Mutating a nanobody against a bacterial DUF559 domain-containing protein

Our target is a bacterial DUF559 domain-containing protein: MQRKWIFARKLRNEATDAEQHLWRYLRREQLAGFKFRRQYPIAGYIVDFVCLSARLVLELDGGQHLDALSYDIKRTQALESEGYRVLRFWNDDVLLRREAVLEEVLRHLPRGDEGG

Our starting nanobody, numbered sequentially along the chain, is: EVQLVESGGGLVQPGGSLTLSCAASGFTLRSYAMAWYRQAPGKKRELVAGISSGGRTNYMDSVKGRFTISRDNAKNSVYLQMNSLRAEDTAVYYCATSTYSSPSFLKGGSADLWGQGTLVTVSS

Predicted complex (target, then binder):
Amino acid sequence: MQRKWIFARKLRNEATDAEQHLWRYLRREQLAGFKFRRQYPIAGYIVDFVCLSARLVLELDGGQHLDALSYDIKRTQALESEGYRVLRFWNDDVLLRREAVLEEVLRHLPRGDEGG
Amino acid sequence: EVQLVESGGGLVQPGGSLTLSCAASGFTLRSYAMAWYRQAPGKKRELVAGISSGGRTNYMDSVKGRFTISRDNAKNSVYLQMNSLRAEDTAVYYCATSTYSSPSFLKGGSADLWGQGTLVTVSS
Repeated sequence: MQRKWIFARKLRNEATDAEQHLWRYLRREQLAGFKFRRQYPIAGYIVDFVCLSARLVLELDGGQHLDALSYDIKRTQALESEGYRVLRFWNDDVLLRREAVLEEVLRHLPRGDEGG
Repeated sequence: EVQLVESGGGLVQPGGSLTLSCAASGFTLRSYAMAWYRQAPGKKRELVAGISSGGRTNYMDSVKGRFTISRDNAKNSVYLQMNSLRAEDTAVYYCATSTYSSPSFLKGGSADLWGQGTLVTVSS
């Protein structure tokens, strides 16, 4: 009982740390001028981050893939049906390999050449 | 139903080429990282090549310069072009995906969905 509660608290704390870490580099339009929002409602879900202009959702996960695939597919399909792309990152990658995570995000953002 | 289906395996002579295909159904590949694994008889399954949702690739050392992974999101498919094939490339090849675009998946992280495999035999 207590070990499950401590374990659940640890998972929440790690997710909060990764979210705060990534937000420090997304906020105030510092990633190529794109505006990200936190904890934003889309398609019946609260997403971790979204760039509305690029229709890009970012999801952070510190969890095991116990039975996650079907849930993640349903969530992704719901977001895609509203015109969004979804990227998921492991919390460890956000905390330890942040630059690689930001580089992958940039690959999904529109380039400044919209006339193109 | 959600699945990955590999095709393109077969018997080929050393030095030959094959293209493997992996088609996804029941979901859209665009948001997912994809990888090819292989398993030779009596060996553990090993990562061959991976490609992120954004197109970043990674290869095991023994196939660099000979194999190319690519994706075609419009066809909901990923490919493995295999050139200069060698006897040690003989294996069942599996397509795999993860819900994560994370850099660590491309280095052999856990996959969430696997295809049934396609056999590649390189023999004289």

Every structure here, and every gain, loss or tie, comes from computation rather than measurement.

1. We begin with F27W+S52D+S104I, using the starting nanobody as the template. F27 in CDR1 grazes target I73 and Q77, S52 in CDR2 hydrogen-bonds to target E104, and S104 in CDR3 hydrogen-bonds to target D93. Per the model, the combination probably impairs recognition of the target. No reliable pose emerges, but aspartate may repel E104, and isoleucine has no hydroxyl to offer D93.

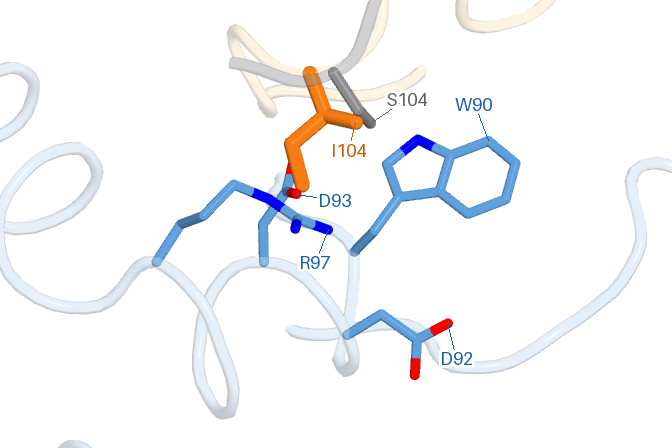
S104I laid onto the template's pose near target W90, D93 and R97, with the old side chain gray, the new one orange and target residues blue. These views use one predicted model apiece and draw its polar contacts as dashes; a bond that most other predictions lack is treated as absent in the text.

2. Y100S+S102K+S104N changes CDR3. Y100 hydrogen-bonds to target D61 and lies against H65, R88, F89 and W90; both serines bond to target D93, and S102 also to W90's backbone. From what the model says, this set likely diminishes binding. Its placement is uncertain. Losing a large, well-surrounded ring is a plausible cause, though we cannot separate the mutations.

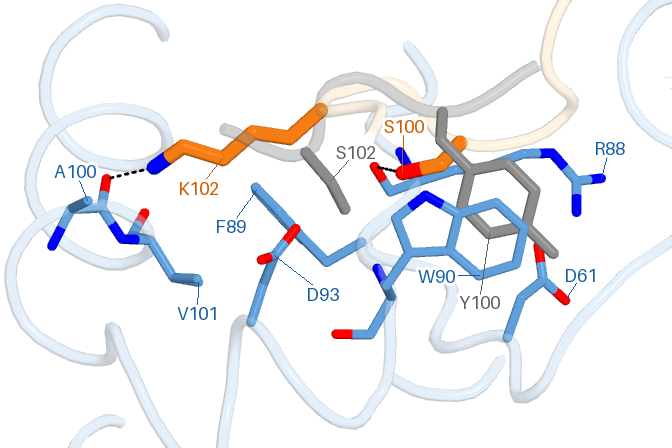
S102K and Y100S, with target D61, R88, F89, W90 and D93.

3. Next comes S53H+G54D+P103R. S53 hydrogen-bonds to target E104 and H108, G54's backbone bonds to E104, and P103 rests on target D93 and A100. The variant's predicted binding underperforms the template's. Its contacts cannot be read with confidence, but extra bulk and negative charge may suit CDR2 poorly so close to a glutamate.

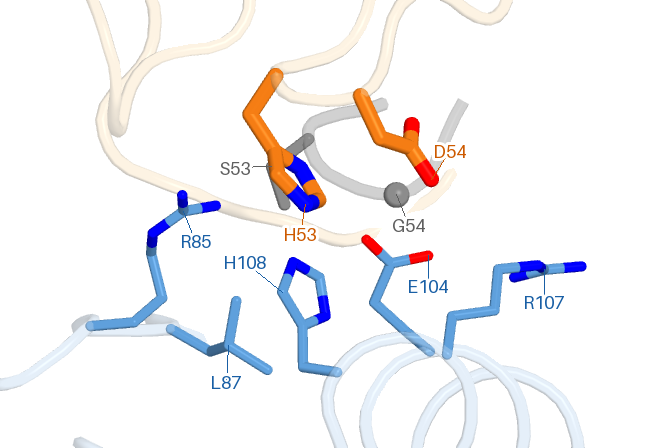
S53H and G54D, with target E104, R107 and H108.

4. S31F replaces a CDR1 serine that hydrogen-bonds to target E80 and the backbone of target V86. The mutation seems to diminish predicted affinity. There is no dependable structure, but phenylalanine cannot make serine's side-chain hydrogen bonds and may be too large to sit against the target's backbone.

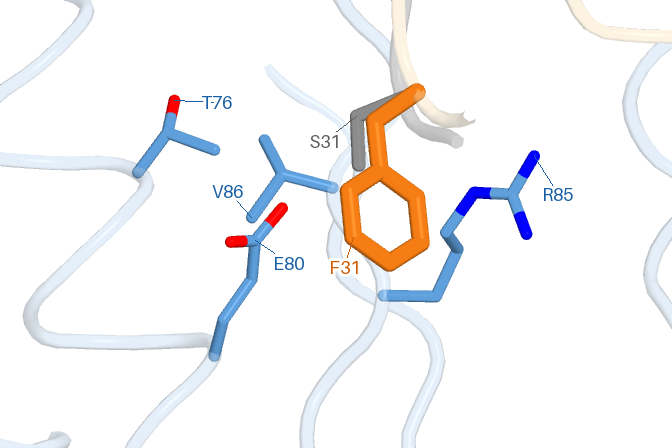
S31F, with target E80, R85 and V86.

5. Now consider S52T+S101T+S104G. S52 bonds to target E104, S101 pairs backbone to backbone with target R88, and S104 bonds to target D93. Per the model, these mutations probably weaken recognition, and the pose is unresolved. Threonine's branch could crowd either site, while glycine removes a hydroxyl and may loosen the loop.

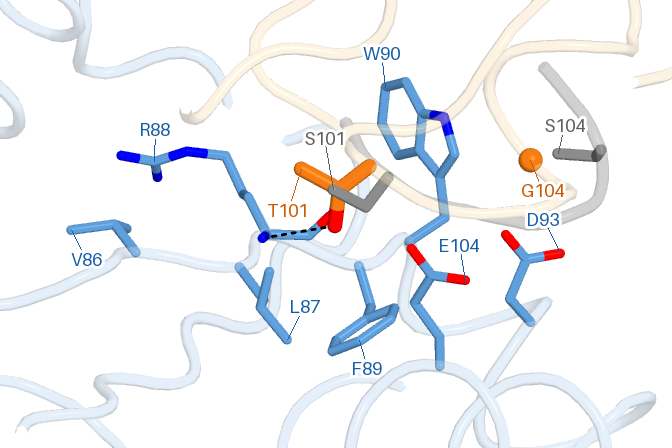
S101T and S104G, with target L87, R88, W90 and D93.

6. S53G removes the CDR2 side chain that hydrogen-bonds to target E104 and H108. From what the model says, it likely enhances binding, and it becomes the template. G53 reaches E104 through its backbone, while binder F27 now packs against target I73 and binder F105 against target W90. Perhaps the nanobody settles differently, with the added packing outweighing the lost hydroxyl.

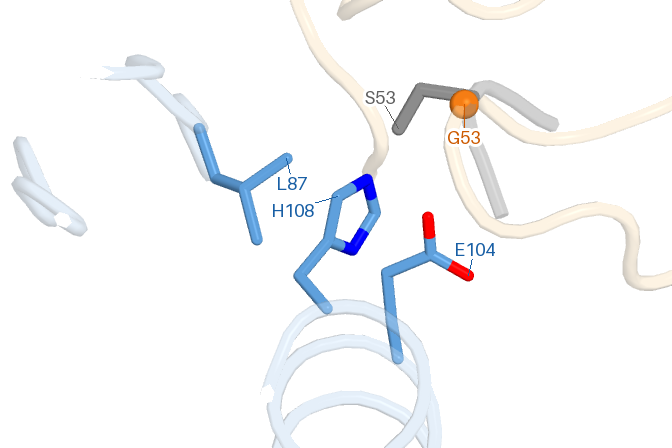
S53G, with target L87, E104 and H108.

7. S104H alters a serine that, in this template, touches target W90 and bonds to target D93 through both backbone and side chain. The variant's predicted binding falls far below the template's. We get no trustworthy pose, but this lone mutation suggests that a small hydroxyl fits beside D93 much better than a ring does.

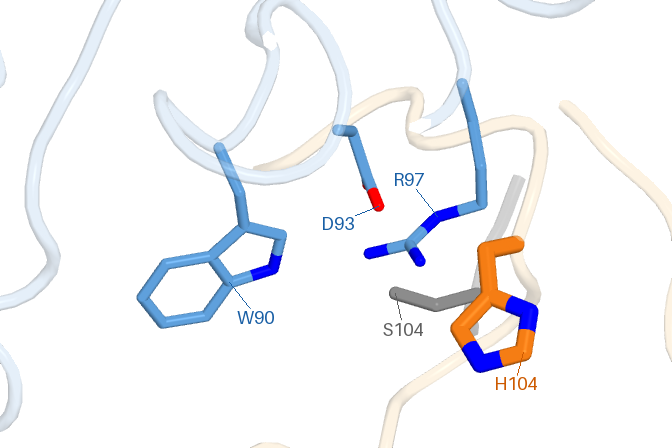
S104H, with target W90, D93 and R97.

8. F105Y adds a hydroxyl to the CDR3 phenylalanine lying against target W90. It seems to reduce predicted affinity sharply. The model cannot place this variant reliably, so the contacts do not explain why such a small addition costs so much in this template.

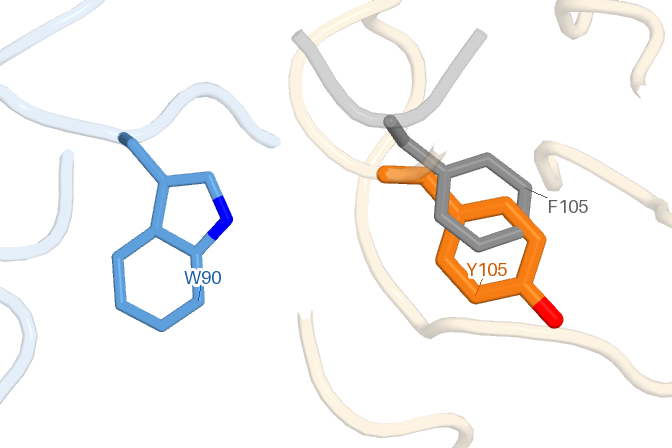
F105Y, with target W90.

9. R30E reverses the charge of a CDR1 arginine that sits near another positive residue, target R85. Per the model, it probably impairs recognition. You might expect a new salt bridge, but no convincing pose appears. One possibility is that nearby target E80 makes this patch less welcoming to an acid than R85 alone suggests.

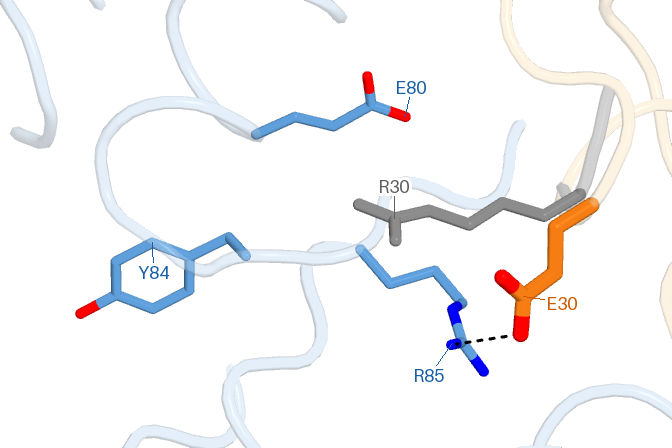
R30E, with target E80, Y84 and R85.

10. Take G53S+F105Y+K107E. G53's backbone bonds to target E104, F105 leans on target W90, and K107 in CDR3 has no consistent partner on the target. From what the model says, the combination likely enhances binding greatly, and it becomes the template. The restored S53 bonds to E104 and H108, Y105 stays on W90, and E107 makes no lasting contact. Binder T99 and S101 gain packing on target R88 and L87, respectively, and Y100 bonds to target G63's backbone, while S102 lets go of target W90 and D93. Since serine 53 and tyrosine 105 each fared worse in single comparisons, K107E may help indirectly by repositioning CDR3, or the mutations may work only together.

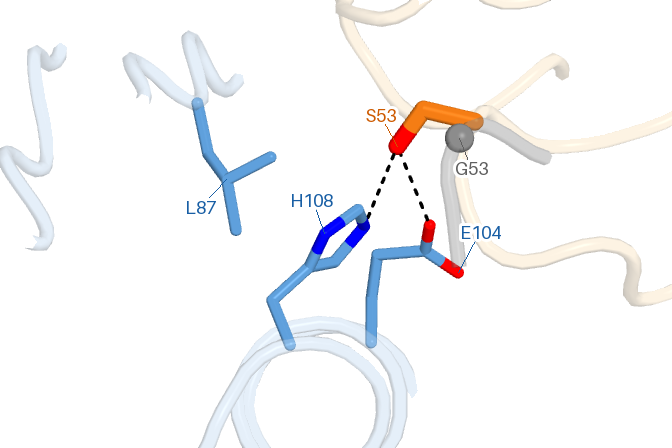
G53S, with target L87, E104 and H108.

11. Y105E puts an acid in place of the ring resting on target W90. The variant's predicted binding underperforms the template's by a wide margin. Its pose is uncertain, but glutamate presumably gives up the aromatic packing and may be repelled by target D93.

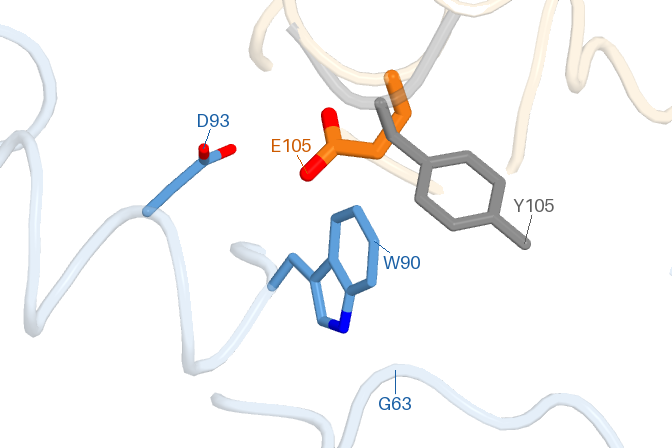
Y105E, with target G63, W90 and D93.

12. L113F enlarges the leucine at the end of CDR3 that touches target L69. It seems to lower predicted affinity steeply. F113 still meets L69, binder G26 and Y100 gain hydrogen bonds to target Q77 and D61, and T99 loses its packing on target R88. These shifts do not explain so large a drop; the rigid ring may simply fit less well.

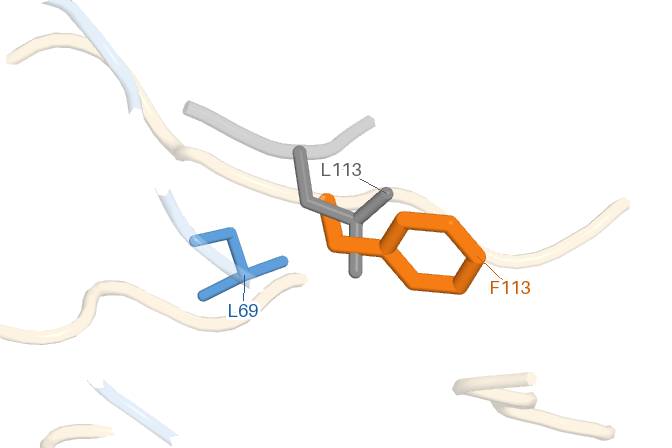
L113F, with target L69.

13. R30Y+T99Q+Y105I spans CDR1 and CDR3. R30 lies against target R85, T99 bonds to target D72 and touches L69 and R88, and Y105 sits on target W90. Per the model, this set probably impairs recognition severely. Y30 bonds to target R85 and H108, and Q99 keeps D72 and R88, but I105 loses W90. Elsewhere, some hydrogen bonds form, while Y100's link to target G63 disappears. The missing ring at 105 may matter, as Y105E suggests, though it is not isolated here.

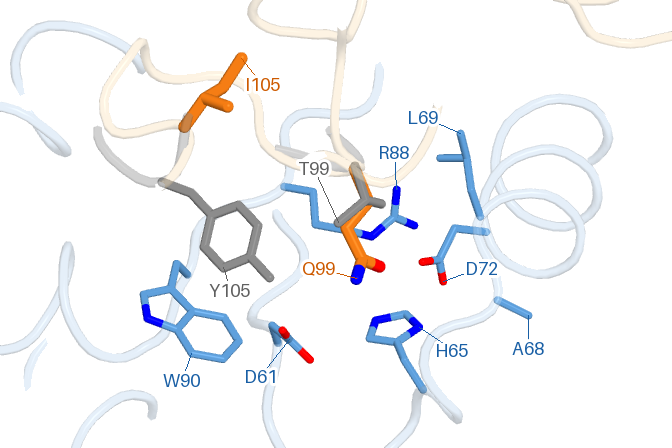
T99Q and Y105I, with target L69, D72, R88 and W90.

14. S52K+Y100L+S104Y replaces the serines bonding to target E104 and D93, along with the tyrosine nestled among target D61, R88, F89 and W90. From what the model says, it likely diminishes binding greatly. No credible arrangement emerges. Leucine lacks tyrosine's flat ring and hydroxyl, and the bulky replacements may crowd both serine sites.

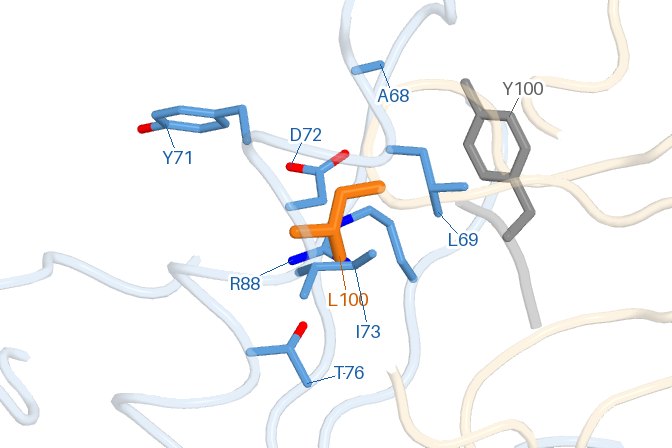
Y100L laid onto the template's pose, with target L69, D72, I73 and R88.

15. D112Y changes a CDR3 aspartate that rests against target L69. The variant's predicted binding falls short of the template's. Y112 spreads across target H65, L66 and L69, and binder Y100 gains a bond to target D61, while T99 slips off target R88. The contacts give no clear cause, and they remind us that touching more of the target need not help.

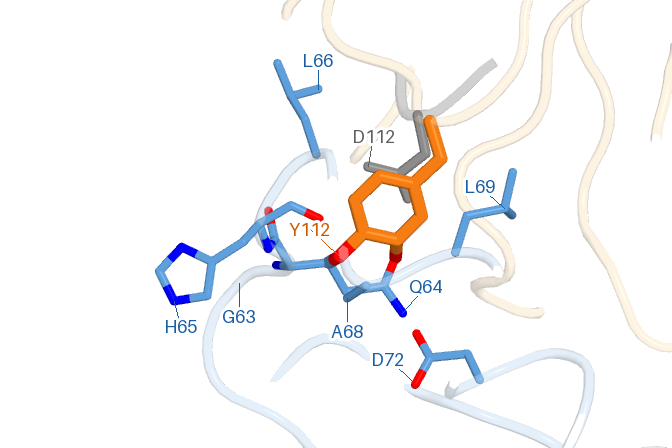
D112Y, with target H65, L66 and L69.

16. We turn to S53E+R56H+Y100Q. S53 bonds to target E104 and H108, R56 forms a salt bridge with target E103, and Y100 packs along target R88 to W90 while bonding to the backbone of D61 and G63. The combination seems to cut predicted affinity heavily. Without a settled pose, we can only suspect repulsion between E53 and target E104, or the loss of Y100's ring.

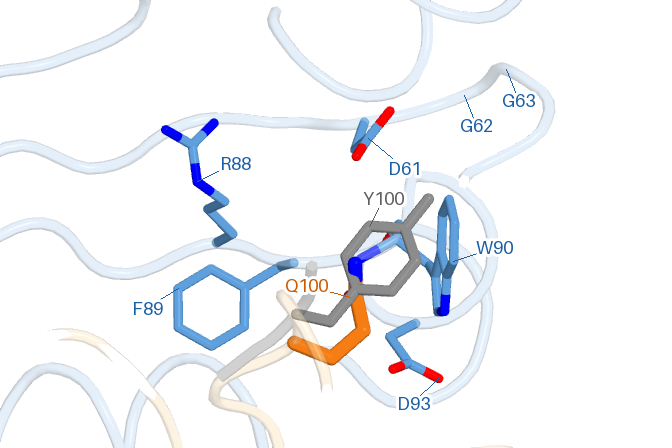
Y100Q, with target D61, G63, R88, F89 and W90.

17. R56E reverses the charge of the CDR2 arginine paired with target E103. Per the model, it probably leaves recognition intact, and we keep the existing template. E56 forms a salt bridge with target R107 instead, while binder G54 loses its backbone bond to that arginine. With both charges available on this helix, one pairing apparently substitutes for the other.

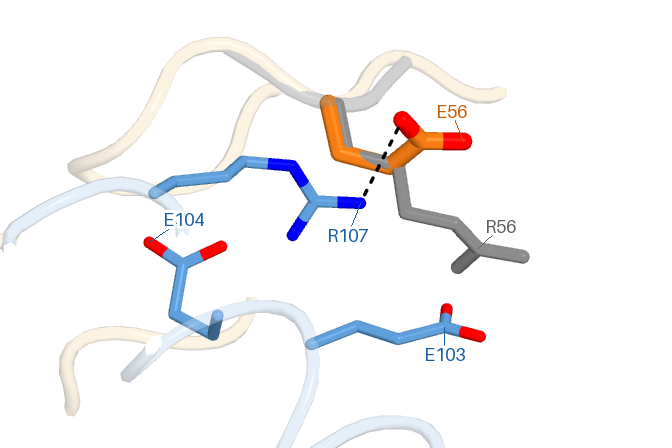
R56E, with target E103, E104 and R107.

18. T99P replaces the CDR3 threonine that hydrogen-bonds to target D72 and touches L69 and R88. From what the model says, it likely has little effect on binding, so the template stands. P99 packs against target A68, L69 and D72 without the hydrogen bond, suggesting that compact packing can be enough here.

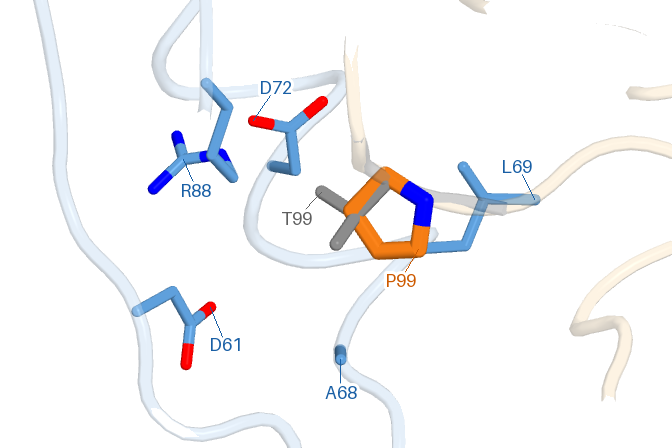
T99P, with target A68, L69, D72 and R88.

The best design overall is variant 10, predicted to bind far better than the start, with a moderately confident interface. Because position 53 returns to serine, it differs from the start only by F105Y+K107E.

Its sequence is: EVQLVESGGGLVQPGGSLTLSCAASGFTLRSYAMAWYRQAPGKKRELVAGISSGGRTNYMDSVKGRFTISRDNAKNSVYLQMNSLRAEDTAVYYCATSTYSSPSYLEGGSADLWGQGTLVTVSS

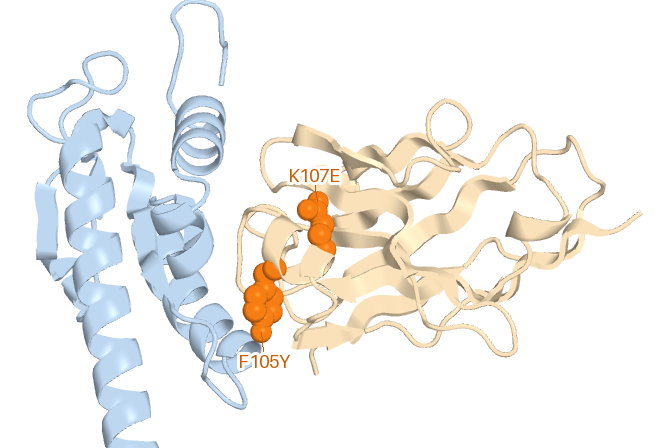
The whole final complex, with the target pale blue, the binder pale orange and the side chains changed by F105Y+K107E as orange spheres.

So what does this target want from a binder? The predictions favor a CDR3 lying along target L87 to W90, with S101 pairing backbones with R88 and Y100 supplying both a ring for packing and a hydroxyl for the backbone around target D61. Y100 is replaced only alongside other mutations, so its importance is inferred. They also favor a small hydrogen-bonding serine at 104 for target D93, and an aromatic ring at 105 for W90. Tyrosine is favored there in company with S53 and E107, and cannot be assumed to help alone.

Around that core, the modelled preference is for serine at 31 against target V86's backbone, small uncharged residues at 52 to 54 facing target E104, and leucine at 113 on target L69. There is some freedom at 56, which accepts arginine or glutamate, and at 99, which accepts threonine or proline. The predictions argue against rings at binder positions 31, 104, 112 and 113, and against glutamate at 30 or 105.